# A minibinder against a Helicobacter pylori type II restriction enzyme

The starting design was an 82-residue minibinder that lay with its second and third helices against a type II restriction enzyme from Helicobacter pylori, or possibly one domain of it.

Target sequence: MVFIFDGVVGIEIKFSKNDKGEKNLQTSRPMWNSNLPKPNAIYVYGVANLDITFFKGSDILSYETREILLKYFDTLDKDEESLKNALKDLENPFGFAPYIRKAYEHKKEFSNHHQIESFFSPNHILREQNVLEFLKTLAH

Starting binder sequence: GDEIREELEDLMADAKAEFKEIKKKDGFNDSTKLKVLKEFFRLFRDFLKDVFGDDDDDDVDVDDDEIFEIFLKFLVEIIKEN

Folding the sequences together gives this model.
């Protein structure tokens, strides 16, 4: 969910049911699918009925890292366009096509840390405080 | 469309009364503001689940800028010191 207020800020609600017996705050992660966190959005993430946290997108994904991740999918789009052009006039009545999933997830091998940061780690307190400070600036 | 907006505004009026009692009981400092924020986000999540349903997906996104704008304006109002 993306909300825009005066073109500056939105709030997105993310929650995990995590009802398959793996209700662990420290290992639970939201699904981002084809969307990366937006720097200027507030995100609310809940895990079943255990707890809720909230943070700015810029506090979980830097602008620089976001730009690199986005460029990768732009490259895939260009490659896909080239493939479509190569097949454009060829016989393909059943529509065979490659399936390329362009989704984002949390993978340990992409982290610069020994373990993937938990959304409920002690740092969540600072992230929540940053949201409060941002909201204070909107109140004036 | 207008029924959802009206329900949301009614819910916000009730929530405002509840948050006023929290401020009165606990004072209004950063700790209390964080409690109010967390409770407001829980209320907002519950409202969205009631209006848009609760399906089997691990993550639920609701794309309604009008509903969110109302919530954001209300949220900003309730954290003001006045």
């Amino acid at each position: 969910m993306v909300f825009i207020f005066d073109g500056v800020v939105g709030i997105e609600i993310k929650f995990s049911k995590n009802d398959k017996g793996e209700k662990n705050l420290q290992t639970s992660r939201p699904m981002w699918n084809s969307n990366l966190p937006k720097p200027n959005a507030i995100y609310v993430y809940g895990v079943a009925n255990l707890d809720i946290t909230f943070f700015k997108g810029s506090d979980i994904l830097s602008y620089e890292t976001r730009e690199i991740l986005l460029k990768y999918f732009d490259t895939l789009d260009k490659d896909e366009e080239s493939l479509k052009n190569a097949l454009k006039d060829l016989e393909n009545p059943f529509g065979f096509a490659p399936y390329i999933r362009k989704a984002y997830e949390h993978k340990k091998e992409f982290s610069n840390h020994h373990q993937i940061e938990s959304f409920f780690s002690p740092n969540h307190i600072l992230r929540e405080q940053n949201v409060l400070e941002f909201l204070k600036t909107l109140a004036h | 469309g207008d029924e959802i907006r009206e329900e949301l505004e009614d819910l916000m009026a009730d929530a405002k009364a509840e948050f006023k009692e929290i401020k009165k009981k606990d004072g209004f400092n950063d700790s209390t503001k964080l409690k109010v924020l967390k409770e407001f986000f829980r209320l907002f999540r519950d409202f969205l689940k009631d209006v848009f349903g609760d399906d089997d997906d691990d993550d639920v996104d609701v794309d309604d800028d009008e509903i969110f704008e109302i919530f954001l304006k209300f949220l900003v109002e309730i954290i003001k010191e006045n």

Binder helix 2 ran from the target's C-terminal helix across its strands. Its L34, L37 and F41 gathered around target F54, while D30 and K38 formed salt bridges with target K136 and E128. An acidic binder loop passed target K14 and K17, and helix 3 reached from target F3 and F5 to L135 and A139.

All structures and changes in binding described here were computed, not measured. Each mutant was built on the best design so far, the incumbent, and compared with it.

## D56E

Under D56E, predicted affinity for the target held steady. Binder D56, in the acidic loop, had only grazed target K17, and the longer glutamate found no lasting partner. The backbone hydrogen bond from binder D59 to target M31 also disappeared, apparently at little cost. The starting design remained the incumbent.

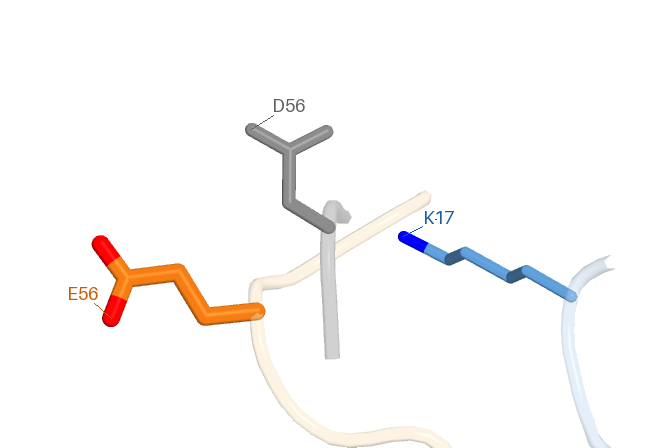
D56E near target K17, with the old side chain in gray, the new one in orange and target residues in blue. The close-ups each come from a single predicted structure, whose polar contacts are dashed; the description keeps to bonds found in a majority of the models.

## F41L/L48Y/D63Y

The F41L/L48Y/D63Y mutant's affinity was estimated to be close to the incumbent's. In binder helix 2, L41 still lay against target V44 and F54, and Y48 kept the contact with target I13. Loop residue 63 went from brushing target M1 to brushing target K38. The binder's own K38 lost its bridge to target E128, while binder D61 gained one to target K38. At least in this company, position 41 managed without a ring. The edits were not kept.

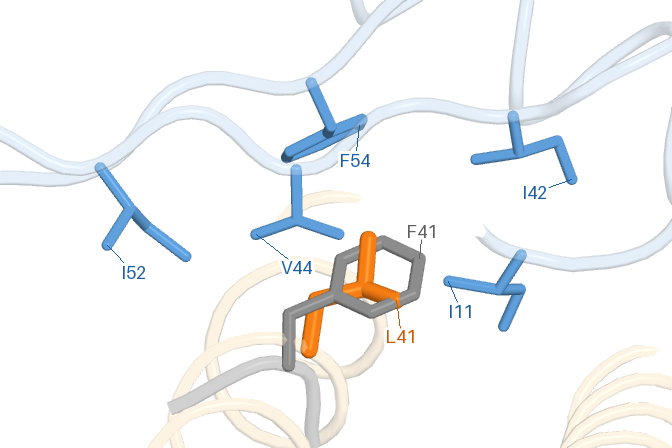
F41L with target I11, I42, V44, I52 and F54.

## D30L

In silico, D30L lowered affinity for the target. The aspartate, in binder helix 2, had rested on target L132 and paired with K136, despite the like charge of nearby E133. Leucine touched only target Q129, and the bridge from binder K38 to target E128 was lost as well. The charge pair was probably worth more than relief from any repulsion, and D30 stayed.

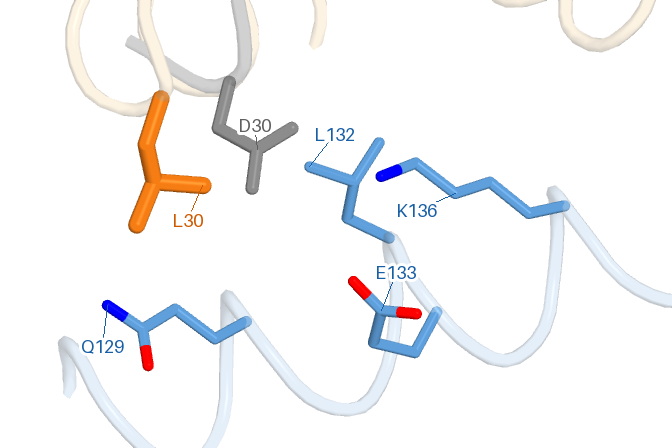
D30L with target Q129, L132, E133 and K136.

## F41N/D65A/L75V

Under F41N/D65A/L75V, computed affinity fell sharply. The mutant could not be placed reliably on the target, so there were no new contacts to read. Binder F41 had covered target V44 and F54; in helix 3, L75 had met target L135 and D65 had skimmed V2 and F3. A polar amide on a hydrophobic patch is a plausible culprit, but the edits were not separated. All were dropped.

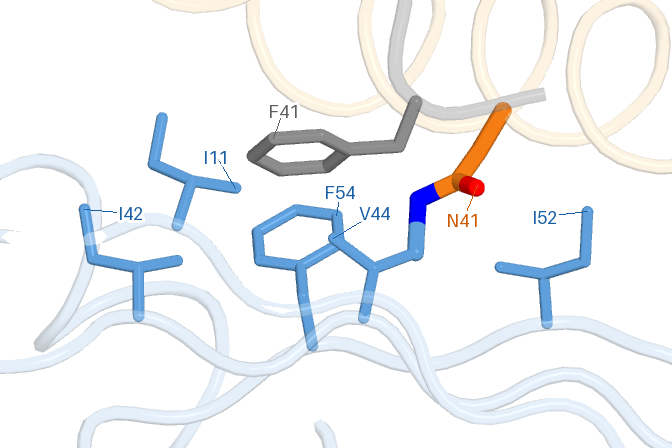
F41N with target I11, I42, V44, I52 and F54.

## K38R

The K38R mutant's estimated affinity was about level with the incumbent's. Arginine preserved this helix 2 position's salt bridge with target E128 and its contact with I52, though not the one with F54. Either long, positive side chain seemed to serve, and the lysine was retained.

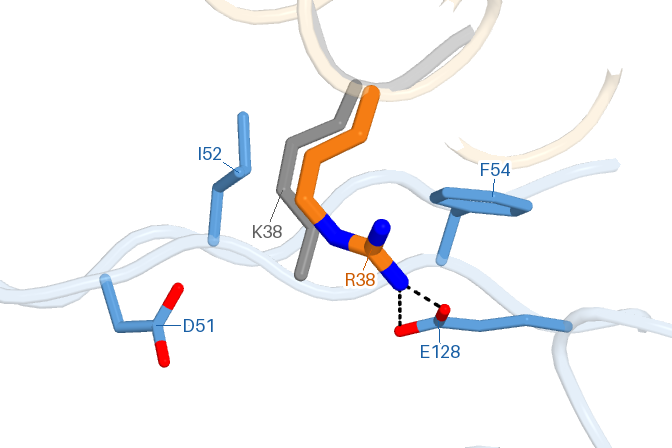
K38R with target D51, I52, F54 and E128.

## D64R

In the model, D64R left affinity essentially unaltered. Neither aspartate nor arginine at this binder loop position engaged the target consistently, which probably explains why even a charge reversal mattered so little. The incumbent stood.

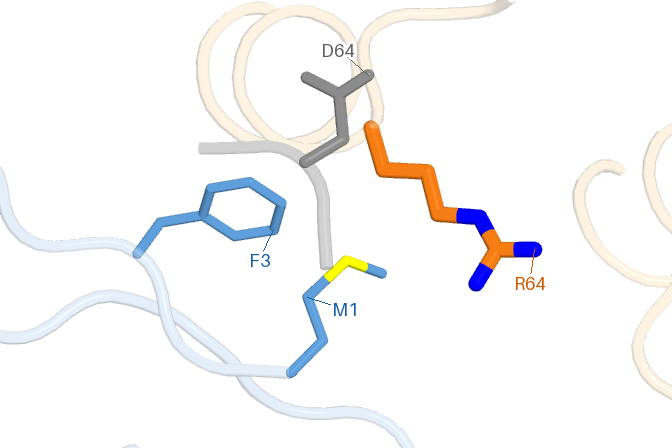
D64R with target M1 and F3.

## D30W

Under D30W, predicted affinity dropped steeply, and no dependable binding arrangement emerged. Like leucine, tryptophan removed the carboxylate that paired with target K136. Its bulk may also have been hard to fit beside target L132, which could account for the larger penalty. The edit was discarded.

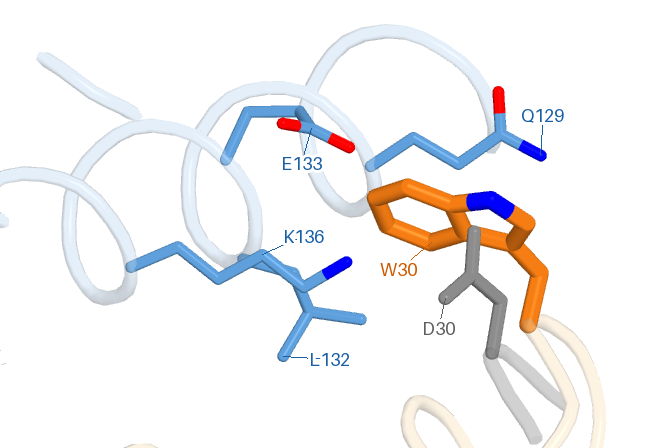
D30W with target Q129, L132, E133 and K136.

## F41Y

The F41Y mutant's affinity was estimated to be far below the incumbent's. One added hydroxyl on the binder ring that covered target V44 and F54 was enough to leave the complex without a trustworthy model. Burying a hydroxyl without a hydrogen-bond partner is costly, so I suspect this site needs a nonpolar side chain. That would also fit the tolerated leucine and the poor showing of the asparagine mutant. F41 stayed.

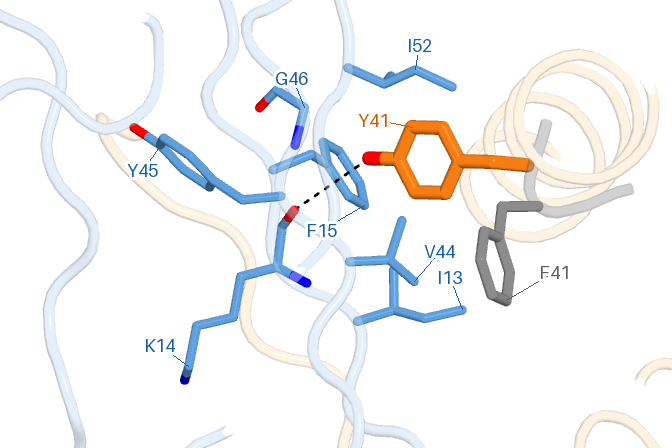
F41Y with target I13, F15, V44, G46 and I52 among the surrounding residues.

## R45L

In silico, R45L raised affinity for the target. The arginine, in binder helix 2, had lain on target F15 and I52 with no salt bridge, whereas leucine only lightly touched I13, G46 and I52. Nearby, binder F41 gained target I42. The loop also rearranged: binder D58 formed a backbone hydrogen bond with target F15 and met M31, while D59 and V60 gave up contacts.

Leucine's own packing was too light to explain the gain. More likely, taking an unpaired charge off a hydrophobic surface helped and let the neighbours settle. R45L became the incumbent.

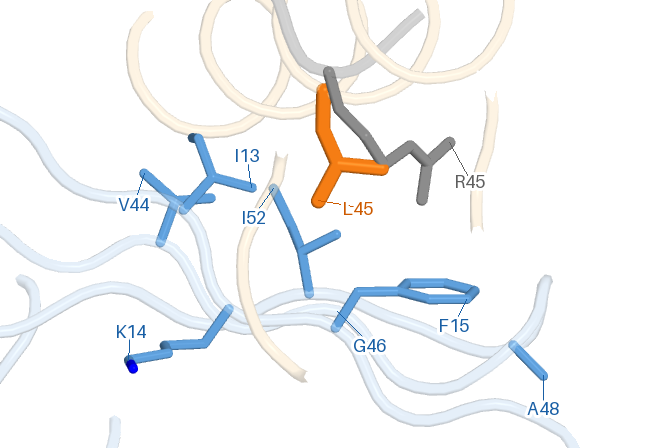
R45L with target I13, F15, V44, G46 and I52 among the surrounding residues.

## L37F/L45F/L75M

Under L37F/L45F/L75M, modelled affinity went down. Binder F37 kept leucine's partners, target F54, L132 and L135. F45 spread over target I13, F15, V44, G46 and I52, and M75 reached F54 and L135 where leucine had just grazed I11. But the binder shifted, pulling its K33 off target L132 and its L34 off F54 and Q129. Together, the larger side chains may have wedged that end of helix 2 away. R45L remained the incumbent.

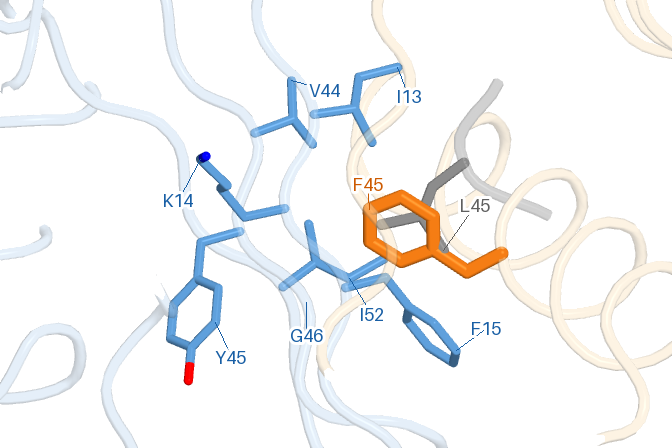
L45F with target I13, F15, V44, G46 and I52 among the surrounding residues.

## V62I/E69A/K80N

The V62I/E69A/K80N mutant's affinity was estimated to be higher than the incumbent's. Binder positions 62, in the loop, and 69, in helix 3, had no persistent target contact before or after. Further along helix 3, K80 had simply rested on target A139. Asparagine kept that contact, added K136 and hydrogen-bonded to the backbone of L135.

A short amide suits an exposed backbone near the end of a helix, making N80 the most visible explanation. It was never tested alone, however, and the other edits could have acted through the binder's fold. All three were carried forward in the new incumbent.

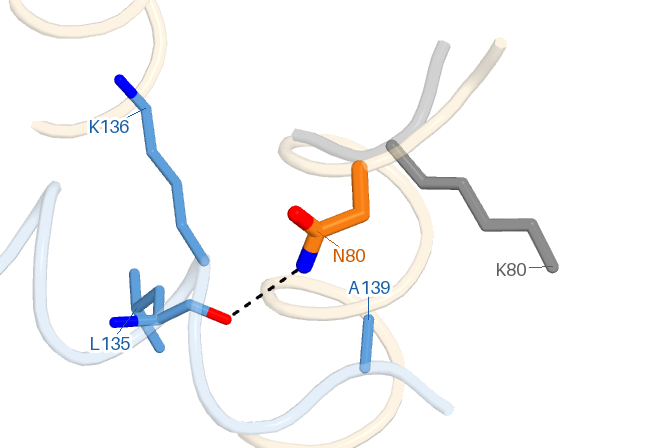
K80N with target L135, K136 and A139.

## K38R/D58E/I79V

In the model, K38R/D58E/I79V lowered affinity. Binder R38 retained the salt bridges that lysine now made with target D51 and E128, and the hydrogen bond to the I52 backbone, but again left F54. E58 made a backbone hydrogen bond with target F15, which aspartate had only skimmed. V79 kept isoleucine's contacts with target L132 and L135 and added K136.

The notable loss was at unedited binder L37, which came away from target F54, L132 and L135. Loosening that hydrophobic cluster probably outweighed the gains, and the mutant was set aside.

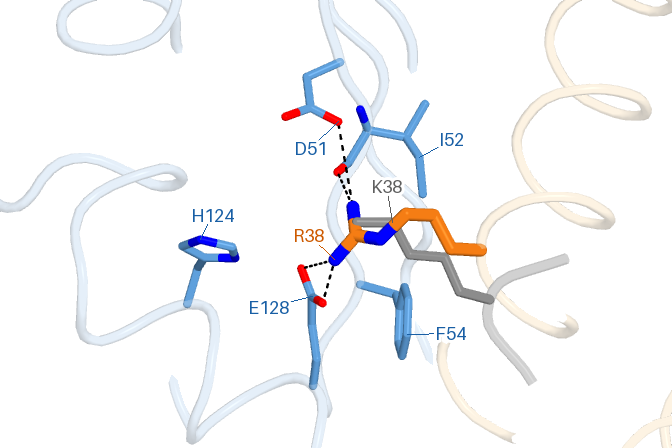
K38R with target D51, I52, F54, H124 and E128.

## D58E

Under D58E alone, predicted affinity held steady. The binder's aspartate had brushed target F15, S16, K17 and K23, and glutamate brushed only K17. Since K38R had also been neutral, albeit on the starting design, suspicion for the preceding loss fell on I79V or on the combination. The incumbent was unchanged.

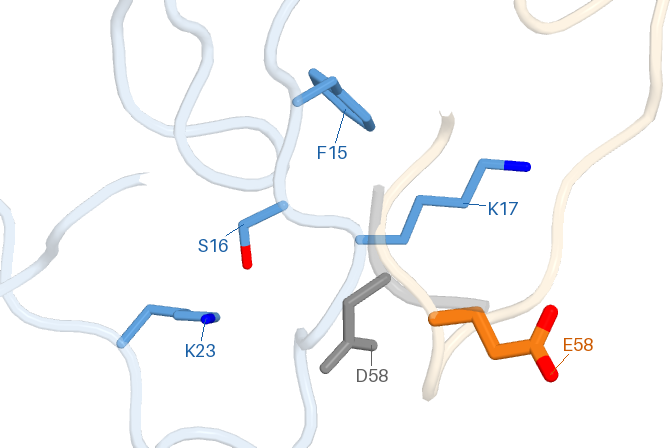
D58E with target F15, S16, K17 and K23.

## K33E/F41Y/R42M

The K33E/F41Y/R42M mutant's affinity was estimated to be much lower than the incumbent's, with no reliable placement on the target. In the incumbent, binder K33 had leaned on target L132, F41 had covered I42, V44 and F54, and R42 had paired with D51. Losing that salt bridge may have hurt, but F41Y alone had been just as disruptive earlier, so little could be concluded about its companions. None was kept.

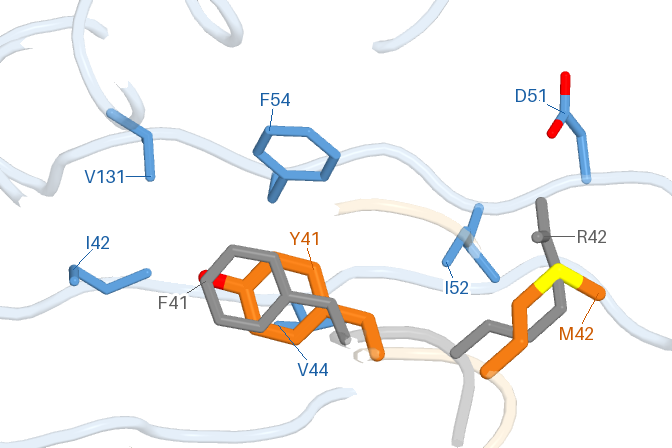
F41Y and R42M with target I42, V44, D51, I52, F54 and V131.

## F41M

In silico, F41M made no appreciable difference to affinity. Methionine held on to target V44 and F54 and lost I42, while binder L75 picked up target L135. This supported the reading that the site asks for a nonpolar side chain, aromatic or not. The incumbent kept its phenylalanine.

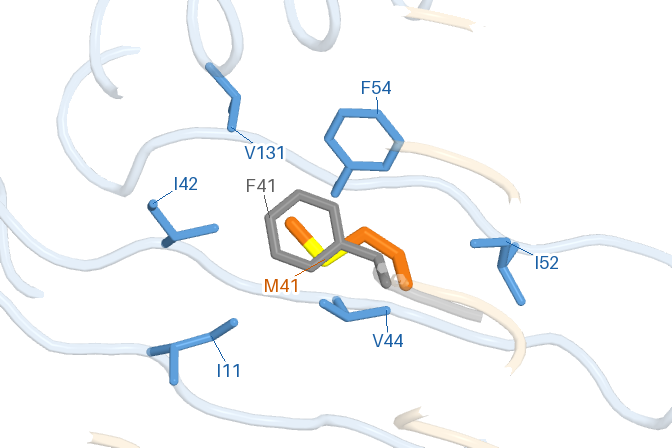
F41M with target I11, I42, V44, I52, F54 and V131.

## L37M/F41Y/D61Y

Under L37M/F41Y/D61Y, computed affinity fell heavily, and the complex again could not be modelled with confidence. Binder L37 had sat among target F54, L132 and L135, while loop residue D61 had no regular partner. The tyrosine at 41 was probably sufficient to cause the drop, leaving the other edits' effects unknown. The mutant was discarded.

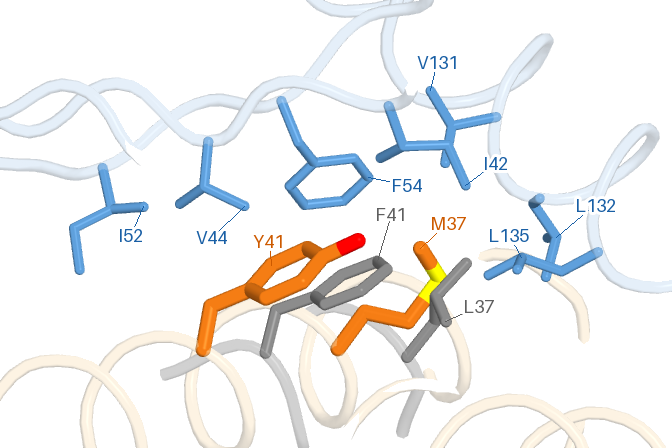
F41Y and L37M with target I42, V44, I52, F54, V131, L132 and L135.

## What the target asks of a binder

The best design overall was R45L/V62I/E69A/K80N, with a confidently modelled interface and a predicted affinity far above that of the start.

Final binder sequence: GDEIREELEDLMADAKAEFKEIKKKDGFNDSTKLKVLKEFFRLFLDFLKDVFGDDDDDDVDIDDDEIFAIFLKFLVEIINEN

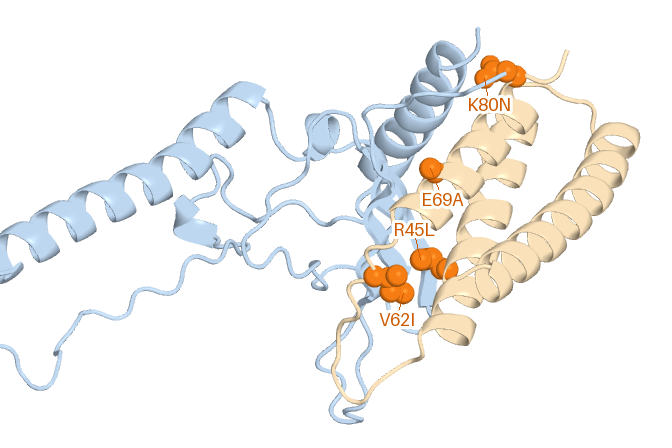
The whole final complex, with the target in pale blue, the binder in pale orange and side chains that differ from the start as orange spheres.

The predictions favor a nonpolar stripe along binder helix 2. L34 and L37 met target L132, L37 and F41 met F54, and L45 finished against I13, V44 and I52. Position 41 accepted methionine, and leucine in a combined mutant, while position 45 did better with leucine than arginine. Helix 3 extended this surface, with F68 on target I11, L72 on F5 and V9, V76 on L138 and A139, and I79 on L132 and L135.

Around that surface, the models favor matched polar groups: aspartate at binder 30 for target K136, lysine or arginine at 38 for D51 and E128, and possibly asparagine at 80 for the L135 backbone. Binder R42 also paired with target D51, though its worth was never isolated. The acidic loop made variable contacts, and single edits at 56, 58 and 64 offered no predicted gain.

The predictions argue most strongly against tyrosine at binder 41, and probably other polar side chains there, and against trading D30 for a hydrophobic residue. They also caution against enlarging 37, 45 and 75 together, or any combination that lifts L37 off target F54, L132 and L135.